# Editing a nanobody against ribosomal protein bS18

The target was bS18, a protein of the small subunit of the bacterial ribosome.

Target sequence: MAIKRPARRRVCYYCENKKEPDYKNYEELRQFMTDRARIKSRRQTGLCNKHQKRLALQIKRARQLALLPYVVV

Starting nanobody: QVQLQESGGGLVQAGGSLRLSCAASGRNFRLLSGGWFRKAPGKEREFVAAINLNSGEEYYADSVKGRFAFSRDNAKNTVYLQMNSLKPEDTAVYYCVALAELRLPSGGTVKKRYWGQGTQVTVSS

Computed backbone of the complex, before any changes:
């Protein structure tokens, strides 16, 4: 199930929805990781710098708790 | 290769207690973390609790905080989840998950997640 969106300027998901990255909501964090479980770049995520940094910290924490995978090599 | 074996599930009255166990077996590994997820019929699998075995930090879903507690036996590669004040809403199949560090024949290491097969917990009213 994919939503087709018009081409336009990206808005930071966390800013728009007034949310913060949280390892407990690891399923949401997964959408910001590639199929090989790398953290997506800011270009790929469209997140602001602040939320991109917080996302990375929460994904690292989720990995340490076995909630999310490490990079597939 | 690491295998996880859950035990300790069963039927209990509301307000009762159960202790789940998750024992890891295998060669040339150590556990880095352990945790539990649960799946109830008609619901998505949800996070219950996790522990970082290096730091000792424990994390709990809001719905179980204050009622569930970890303990561990490092010598047996086993993590325990004490579940107190159980409610009918806690009824589910409980799956343990663990992050293990594997020592490779080449001398390096790799980290892998492993899942158990699940143990049924049923809380009657």

The site comprised the target's helical residues Tyr26, Arg61 and Arg63 to Leu65, with loop residues Tyr23, Lys24 and Ala66 to Tyr70. All structures and binding outcomes here came from a model, and none was measured.

Each candidate was made from and compared with the template, the best design up to that point. Edited residues always belong to the nanobody, which is numbered sequentially rather than by an antibody scheme.

## Candidate 1

This candidate had aspartate in place of Ser33, glutamine in place of Asn52 and isoleucine in place of Val97. Ser33 had hydrogen-bonded to the target's Gln64 backbone and packed on Leu65, Asn52 had grazed both, and Val97 had rested on Ala66.

Predicted binding was weaker. No reliable pose emerged, and no single edit could be blamed.

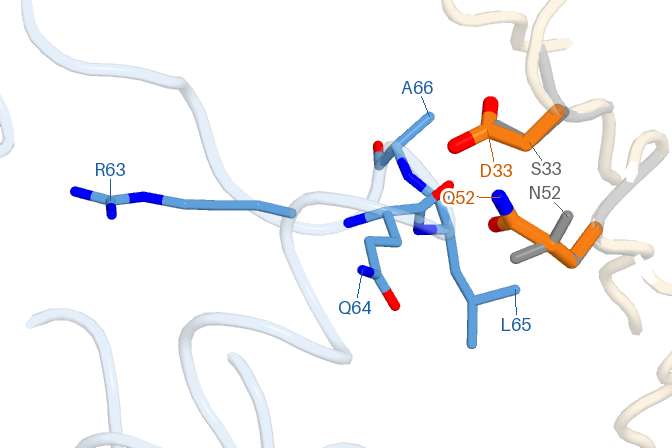
Asp33 and Gln52 laid onto the template's pose near target Gln64 and Leu65, with old side chains gray, new ones orange and target residues blue. Throughout, dashed lines are the polar contacts of just the one model drawn; only those that persist from model to model count as bonds in the text.

## Candidate 2

Aspartate went in place of Ser55, a CDR2 residue with no lasting target contact.

The edit was predicted to be tolerated, without gain. Asp55 also made no lasting contact, which probably left its charge with little effect.

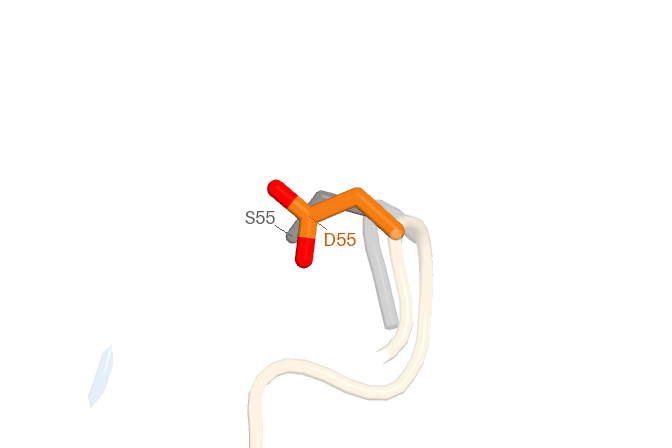
Aspartate in place of Ser55, with no target residue near enough to draw.

## Candidate 3

Serine was put in place of Asn52, which had brushed the target's Gln64 and Leu65.

Predicted binding was about the same. The pose was uncertain, so this only tentatively suggested that the asparagine was dispensable.

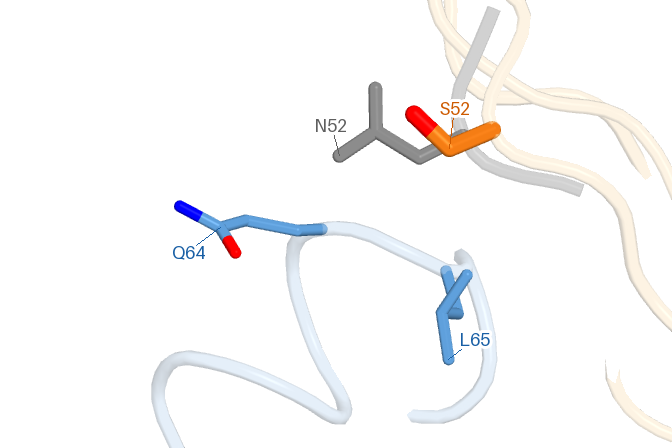
Serine in place of Asn52, near target Gln64 and Leu65.

## Candidate 4

In CDR3, alanine went in place of Leu99, which had packed against the target's Gln64, Ala66 and Tyr70.

The edit was predicted to boost binding, and this became the template. Ala99 only skimmed those residues and Arg63. The nanobody's Arg113 gained packing on target Pro69, while its Asp62 lost a salt bridge to target Lys24. A smaller side chain may have let the loop settle more comfortably.

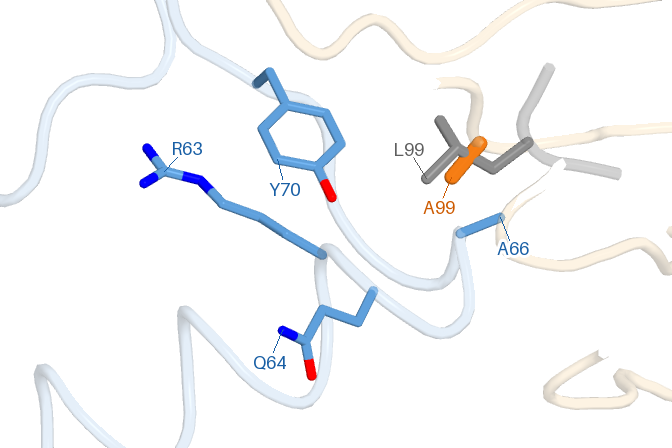
Alanine in place of Leu99, with target Arg63, Gln64, Ala66 and Tyr70.

## Candidate 5

The edits were leucine in place of Ala99, arginine in place of Lys112 and glutamine in place of Arg113. Ala99 had lightly met the target around Gln64, and Lys112 had grazed Tyr70. Arg113 had hydrogen-bonded to the backbone of target Ala66 and Leu67 and packed on Ala66, Leu68 and Pro69.

Predicted binding was much weaker, with no dependable pose. Reversing the previous gain and removing arginine's hydrogen bonds could both have contributed.

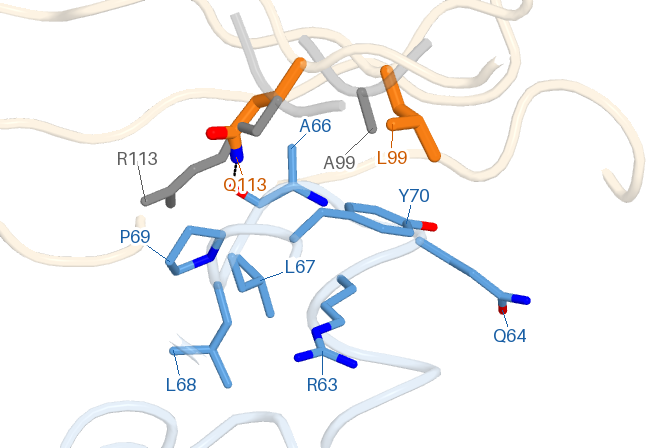
Gln113 and Leu99 beside target Gln64 and Ala66 to Tyr70.

## Candidate 6

Phenylalanine was tried in place of Arg113, which had gripped the target's loop from Ala66 to Pro69.

This was predicted to diminish binding. The nanobody adopted a different pose, with Phe113 against target Tyr23, Lys24, Leu65 and Leu67. A phenyl ring cannot donate hydrogen bonds to backbone carbonyls, which may explain the shift.

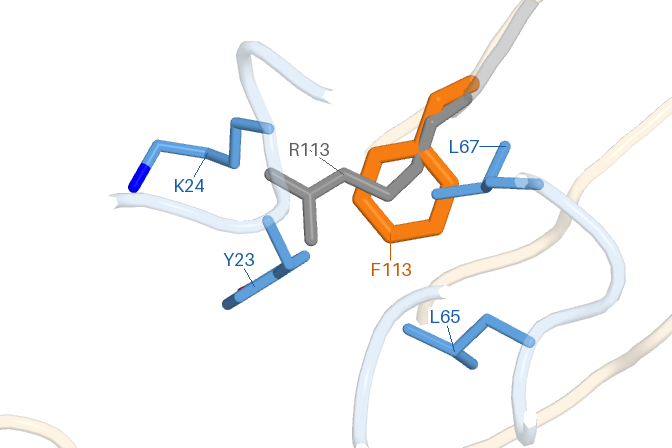
Phenylalanine in place of Arg113 near target Tyr23, Lys24, Leu65 and Leu67, with the old binder laid onto the new pose.

## Candidate 7

This candidate combined aspartate in place of Ser55, methionine in place of Tyr59 and asparagine in place of Lys111. Ser55 had lacked a steady partner. In this template, Tyr59 had hydrogen-bonded to the target's Lys24 backbone and packed on Lys24 and Leu67, while Lys111 had lain against Tyr70.

Predicted binding was stronger, and all three edits were carried forward. Met59 kept the packing without the hydrogen bond, Asn111 stayed on target Tyr70, and Asp55 remained unpartnered. The contacts did not explain the gain, though a more negative nanobody might suit this basic target.

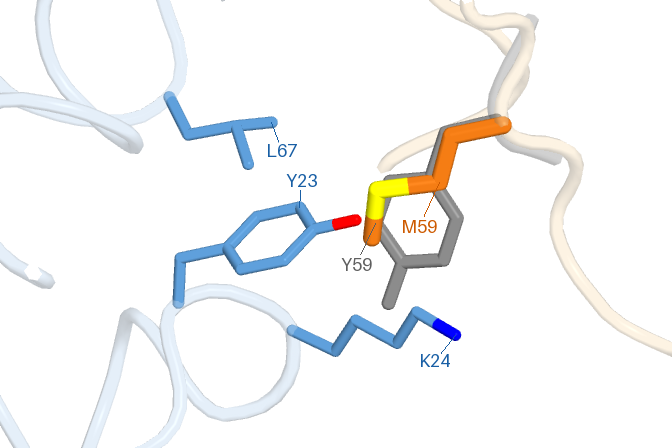
Methionine in place of Tyr59, with target Tyr23, Lys24 and Leu67.

## Candidate 8

Arginine went in place of both Ala99 and Asn111, with histidine in place of Arg113. The old residues had touched the target's Ala66, Tyr70 and Ala66 to Pro69 stretch, respectively.

The combination was predicted to be highly damaging and gave no trustworthy pose. Crowding at position 99, added positive charge or histidine's shorter reach could each have mattered.

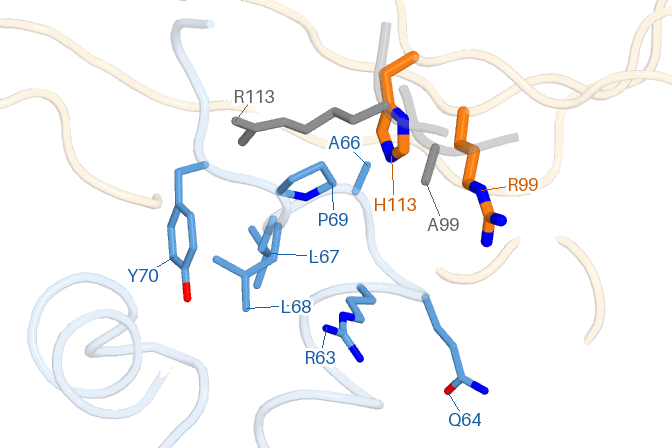
His113 and Arg99 near target Arg63, Gln64 and Ala66 to Tyr70.

## Candidate 9

Glycine was put in place of Lys112, which had only grazed the target's Tyr70.

The edit was predicted to be advantageous and joined the template. Gly112 remained marginal to the interface, but the nanobody's Ala99 gained packing on target Gln64. Extra backbone freedom, or the removal of a positive charge, may have helped CDR3 fit.

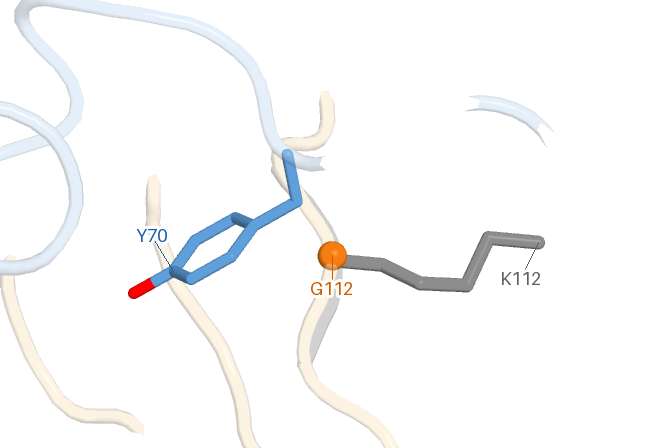
Glycine in place of Lys112, near target Tyr70.

## Candidate 10

The edits were leucine in place of Ile51, serine in place of Asn52 and serine in place of Thr109. Ile51 had brushed the target's Leu65, Asn52 now packed on it, and Thr109 had no persistent contact.

Predicted binding was stronger, making this the template. Leu51 still brushed target Leu65, Ser52 skimmed Arg61 and Leu65, and Ser109 stayed clear. These light contacts offered no explanation, and Ser52 alone had made little difference on the starting design.

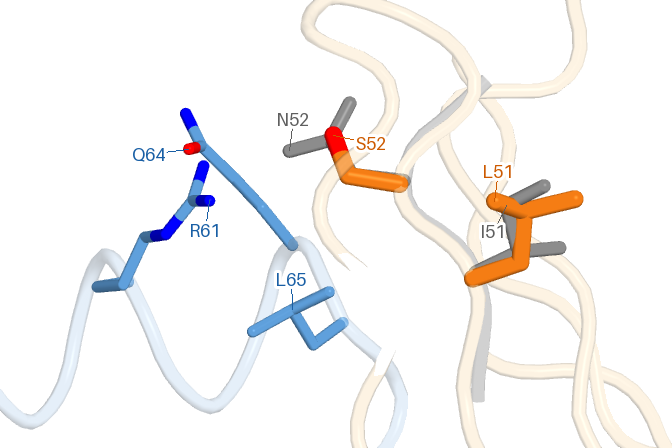
Ser52 and Leu51 with target Arg61, Gln64 and Leu65.

## Candidate 11

Serine went in place of Arg113, still hydrogen-bonded to the backbone of the target's Ala66 and Leu67 and packed along that loop.

This was predicted to diminish binding sharply. Ser113 bonded to the target's Tyr70 backbone instead, and the nanobody's Ala99 lost its packing on Ala66. Serine probably lacked the length and hydrogen-bond donors to hold the loop as arginine had.

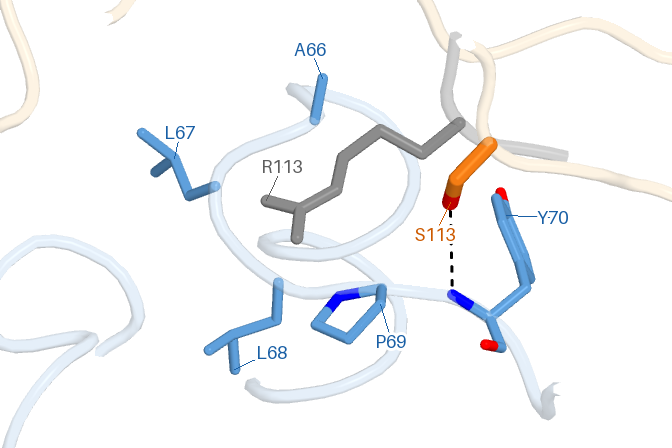
Serine in place of Arg113, beside target Ala66 to Tyr70.

## Candidate 12

This candidate had valine in place of Leu32, proline in place of Ser52 and threonine in place of Arg113. Leu32 had skimmed the target's Gln64 and Tyr70, Ser52 had grazed Arg61 and Leu65, and Arg113 had held Ala66 to Pro69.

Predicted binding was far weaker, and the pose changed. Val32 met target Tyr70 and Val72, Pro52 met Tyr70, and Thr113 bonded to the Leu67 backbone. Losing arginine was a likely cause, though not an isolated one.

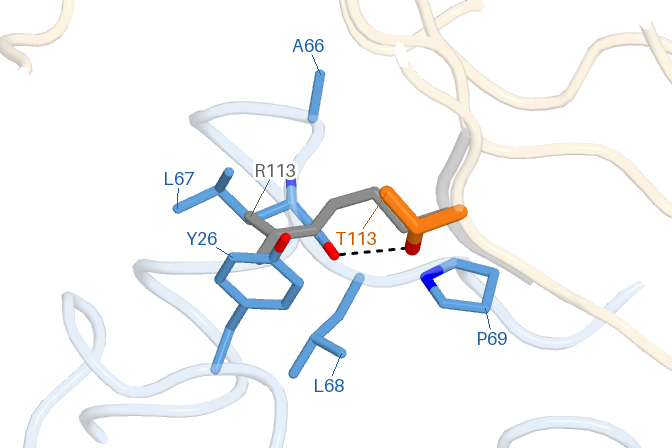
Threonine in place of Arg113 near target Tyr26 and Ala66 to Pro69, with the old binder laid onto the new pose.

## Candidate 13

In CDR1, phenylalanine was tried in place of Leu32, which had lightly touched the target's Gln64 and Tyr70.

Predicted binding hardly changed, and the template stood. Phe32 packed on target Gln64, suggesting room for a ring but little reward for laying one against this polar residue.

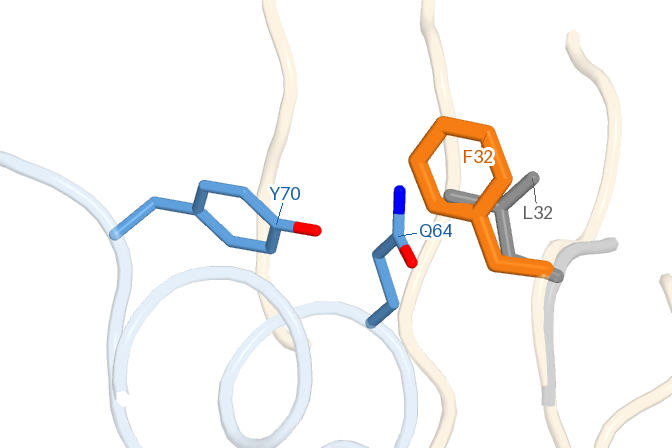
Phenylalanine in place of Leu32, with target Gln64 and Tyr70.

## Candidate 14

Aspartate went in place of Ser52, which had made glancing contact with the target's Arg61 and Leu65.

The edit was predicted to be tolerated, with no advantage, and was not kept. Asp52 formed a salt bridge with target Arg61, hydrogen-bonded to Gln64 and packed on Leu65. The cost of stripping water from a carboxylate may have offset these contacts.

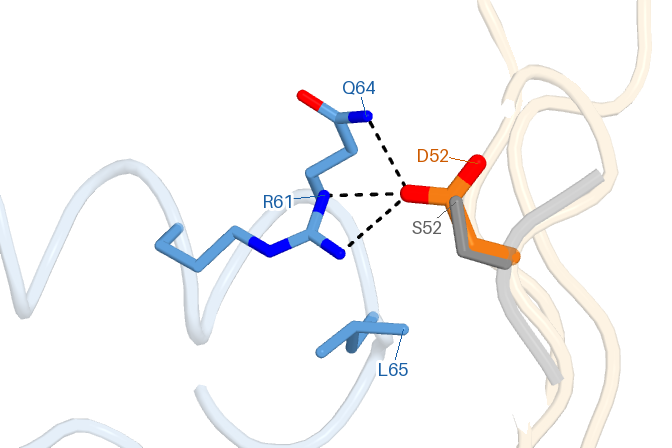
Aspartate in place of Ser52, with target Arg61, Gln64 and Leu65.

## Candidate 15

Glutamate was put in place of Met59, which had nestled against the target's Tyr23, Lys24 and Leu67.

This was predicted to be severely damaging. Glu59 retained only packing on target Lys24, without a salt bridge. Despite that lysine, the patch apparently preferred a largely nonpolar partner, as both tyrosine and methionine had been.

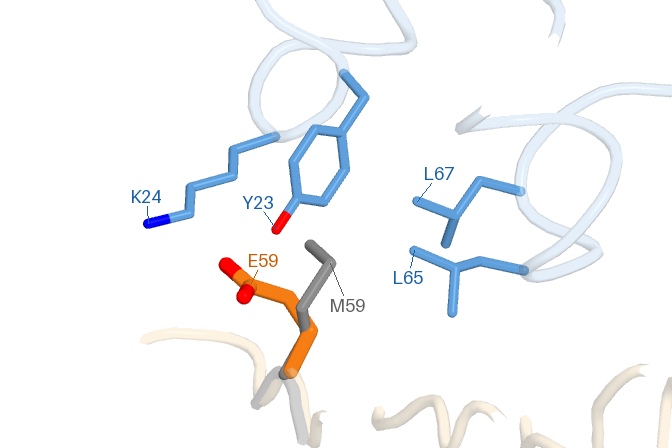
Glutamate in place of Met59, with target Tyr23, Lys24, Leu65 and Leu67.

## Candidate 16

The edits were methionine in place of Glu57, tyrosine in place of Asn111 and asparagine in place of Arg113. Glu57 had hydrogen-bonded to and packed on the target's Tyr23 and formed a salt bridge with Arg61. Asn111 had touched target Tyr70, and Arg113 had clasped Ala66 to Pro69.

Predicted binding was much weaker. Met57 packed on target Tyr23 and Leu65, Tyr111 stayed on Tyr70, and Asn113 shifted to Tyr70, bonding to its backbone. The polar links lost at 57 and 113 could both have been costly.

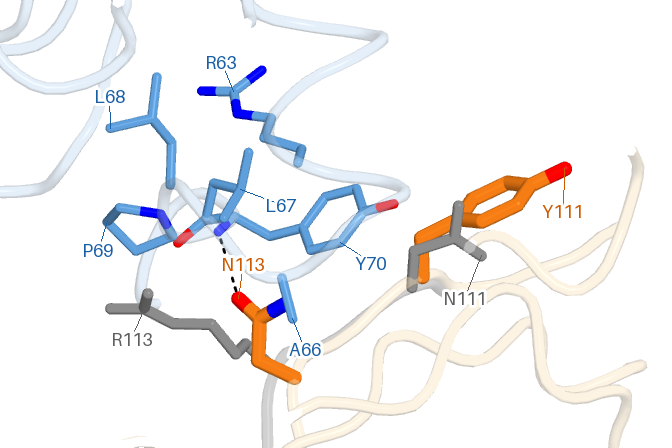
Asn113 and Tyr111 near target Arg63 and Ala66 to Tyr70.

## Candidate 17

Isoleucine went in place of Leu51, with threonine in place of both Ser52 and Val97. Leu51 and Ser52 had grazed the target's Leu65, Ser52 also Arg61, and Val97 had packed on Ala66.

Together these were predicted to diminish binding greatly, and no pose was convincing. A hydroxyl at 97 might have suited target Ala66 poorly, but its effect was not separated from the others.

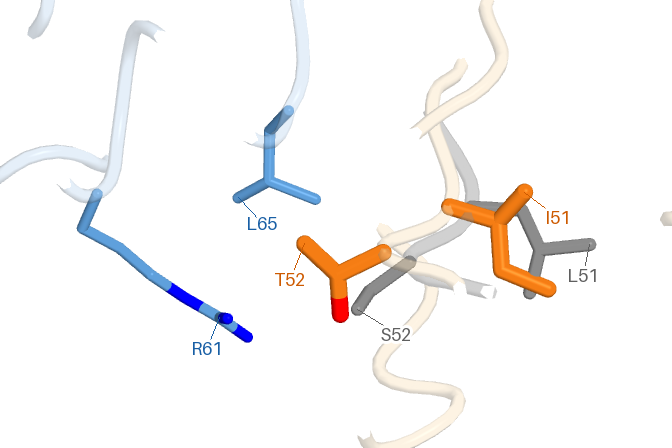
Thr52 and Ile51 laid onto the template's pose, near target Arg61 and Leu65.

## Candidate 18

Phenylalanine was put in place of Ser33, which had hydrogen-bonded to the target's Gln64 backbone and lain against Leu65.

Predicted binding was far weaker, with no reliable pose. The ring removed the hydroxyl and was probably too large for a position so near the target's backbone.

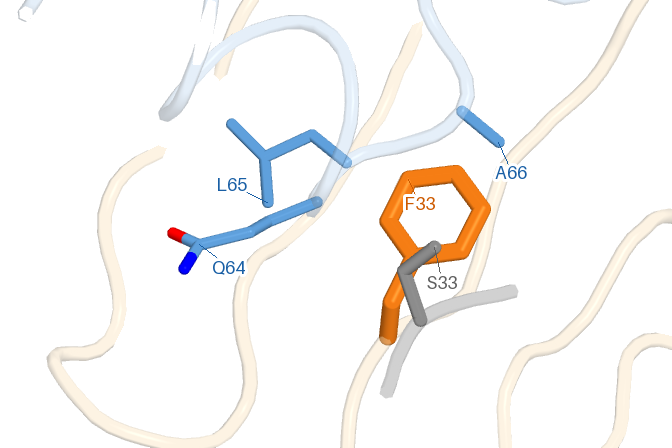
Phenylalanine in place of Ser33, with target Gln64, Leu65 and Ala66.

## Candidate 19

This candidate had methionine in place of Leu51, isoleucine in place of Ser52 and leucine in place of Glu57. The first two positions had brushed the target's Leu65, Ser52 also Arg61, while Glu57 had engaged Tyr23 and Arg61.

The set was predicted to be strongly damaging. Met51 lost contact, Ile52 packed on target Leu65, and Leu57 merely grazed Arg61. The nanobody also lost a salt bridge that Asp55 had by now formed with Arg61, and Ala99's packing on Gln64 and Ala66. Disrupted charge pairing was a plausible contributor.

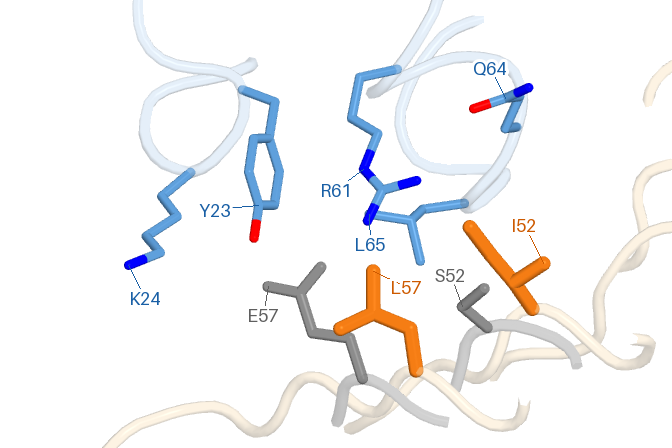
Leu57 and Ile52 with target Tyr23, Lys24, Arg61, Gln64 and Leu65.

## The final design

Candidate 10 was the best overall, with a confidently modelled interface and much stronger predicted binding than the start. It carried the edits Leu51, Ser52, Asp55, Met59, Ala99, Ser109, Asn111 and Gly112.

Final sequence: QVQLQESGGGLVQAGGSLRLSCAASGRNFRLLSGGWFRKAPGKEREFVAALSLNDGEEMYADSVKGRFAFSRDNAKNTVYLQMNSLKPEDTAVYYCVAAAELRLPSGGSVNGRYWGQGTQVTVSS

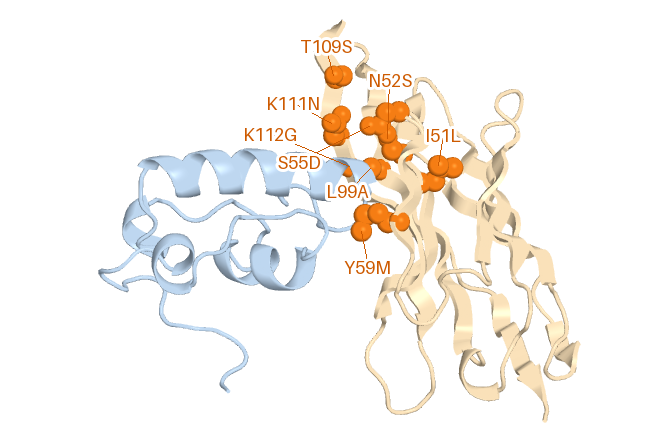
The final complex, with the target pale blue, the nanobody pale orange and side chains that differ from the start as orange spheres.

## What the predictions favored

The predictions favored arginine at nanobody position 113, bonded to the backbone of target Ala66 and Leu67; every candidate without it fared worse. They favored small residues at the nanobody's 33 and 99, near target Gln64, with serine supplying a backbone hydrogen bond, and glycine over lysine at 112.

Nonpolar packing came from the nanobody's Met59 on target Tyr23, Lys24 and Leu67, Val97 on Ala66, and framework Phe37 and Phe47 on Tyr26. Its Asn111 rested on target Tyr70, and its Asp55 and Glu57 paired with Arg61, although Glu57 was only tested alongside other edits.

The predictions argued against bulk at 33 or 99, a carboxylate at 59 and any of the replacements tried for Arg113. Extra contacts from Phe32 or Asp52 brought no predicted gain.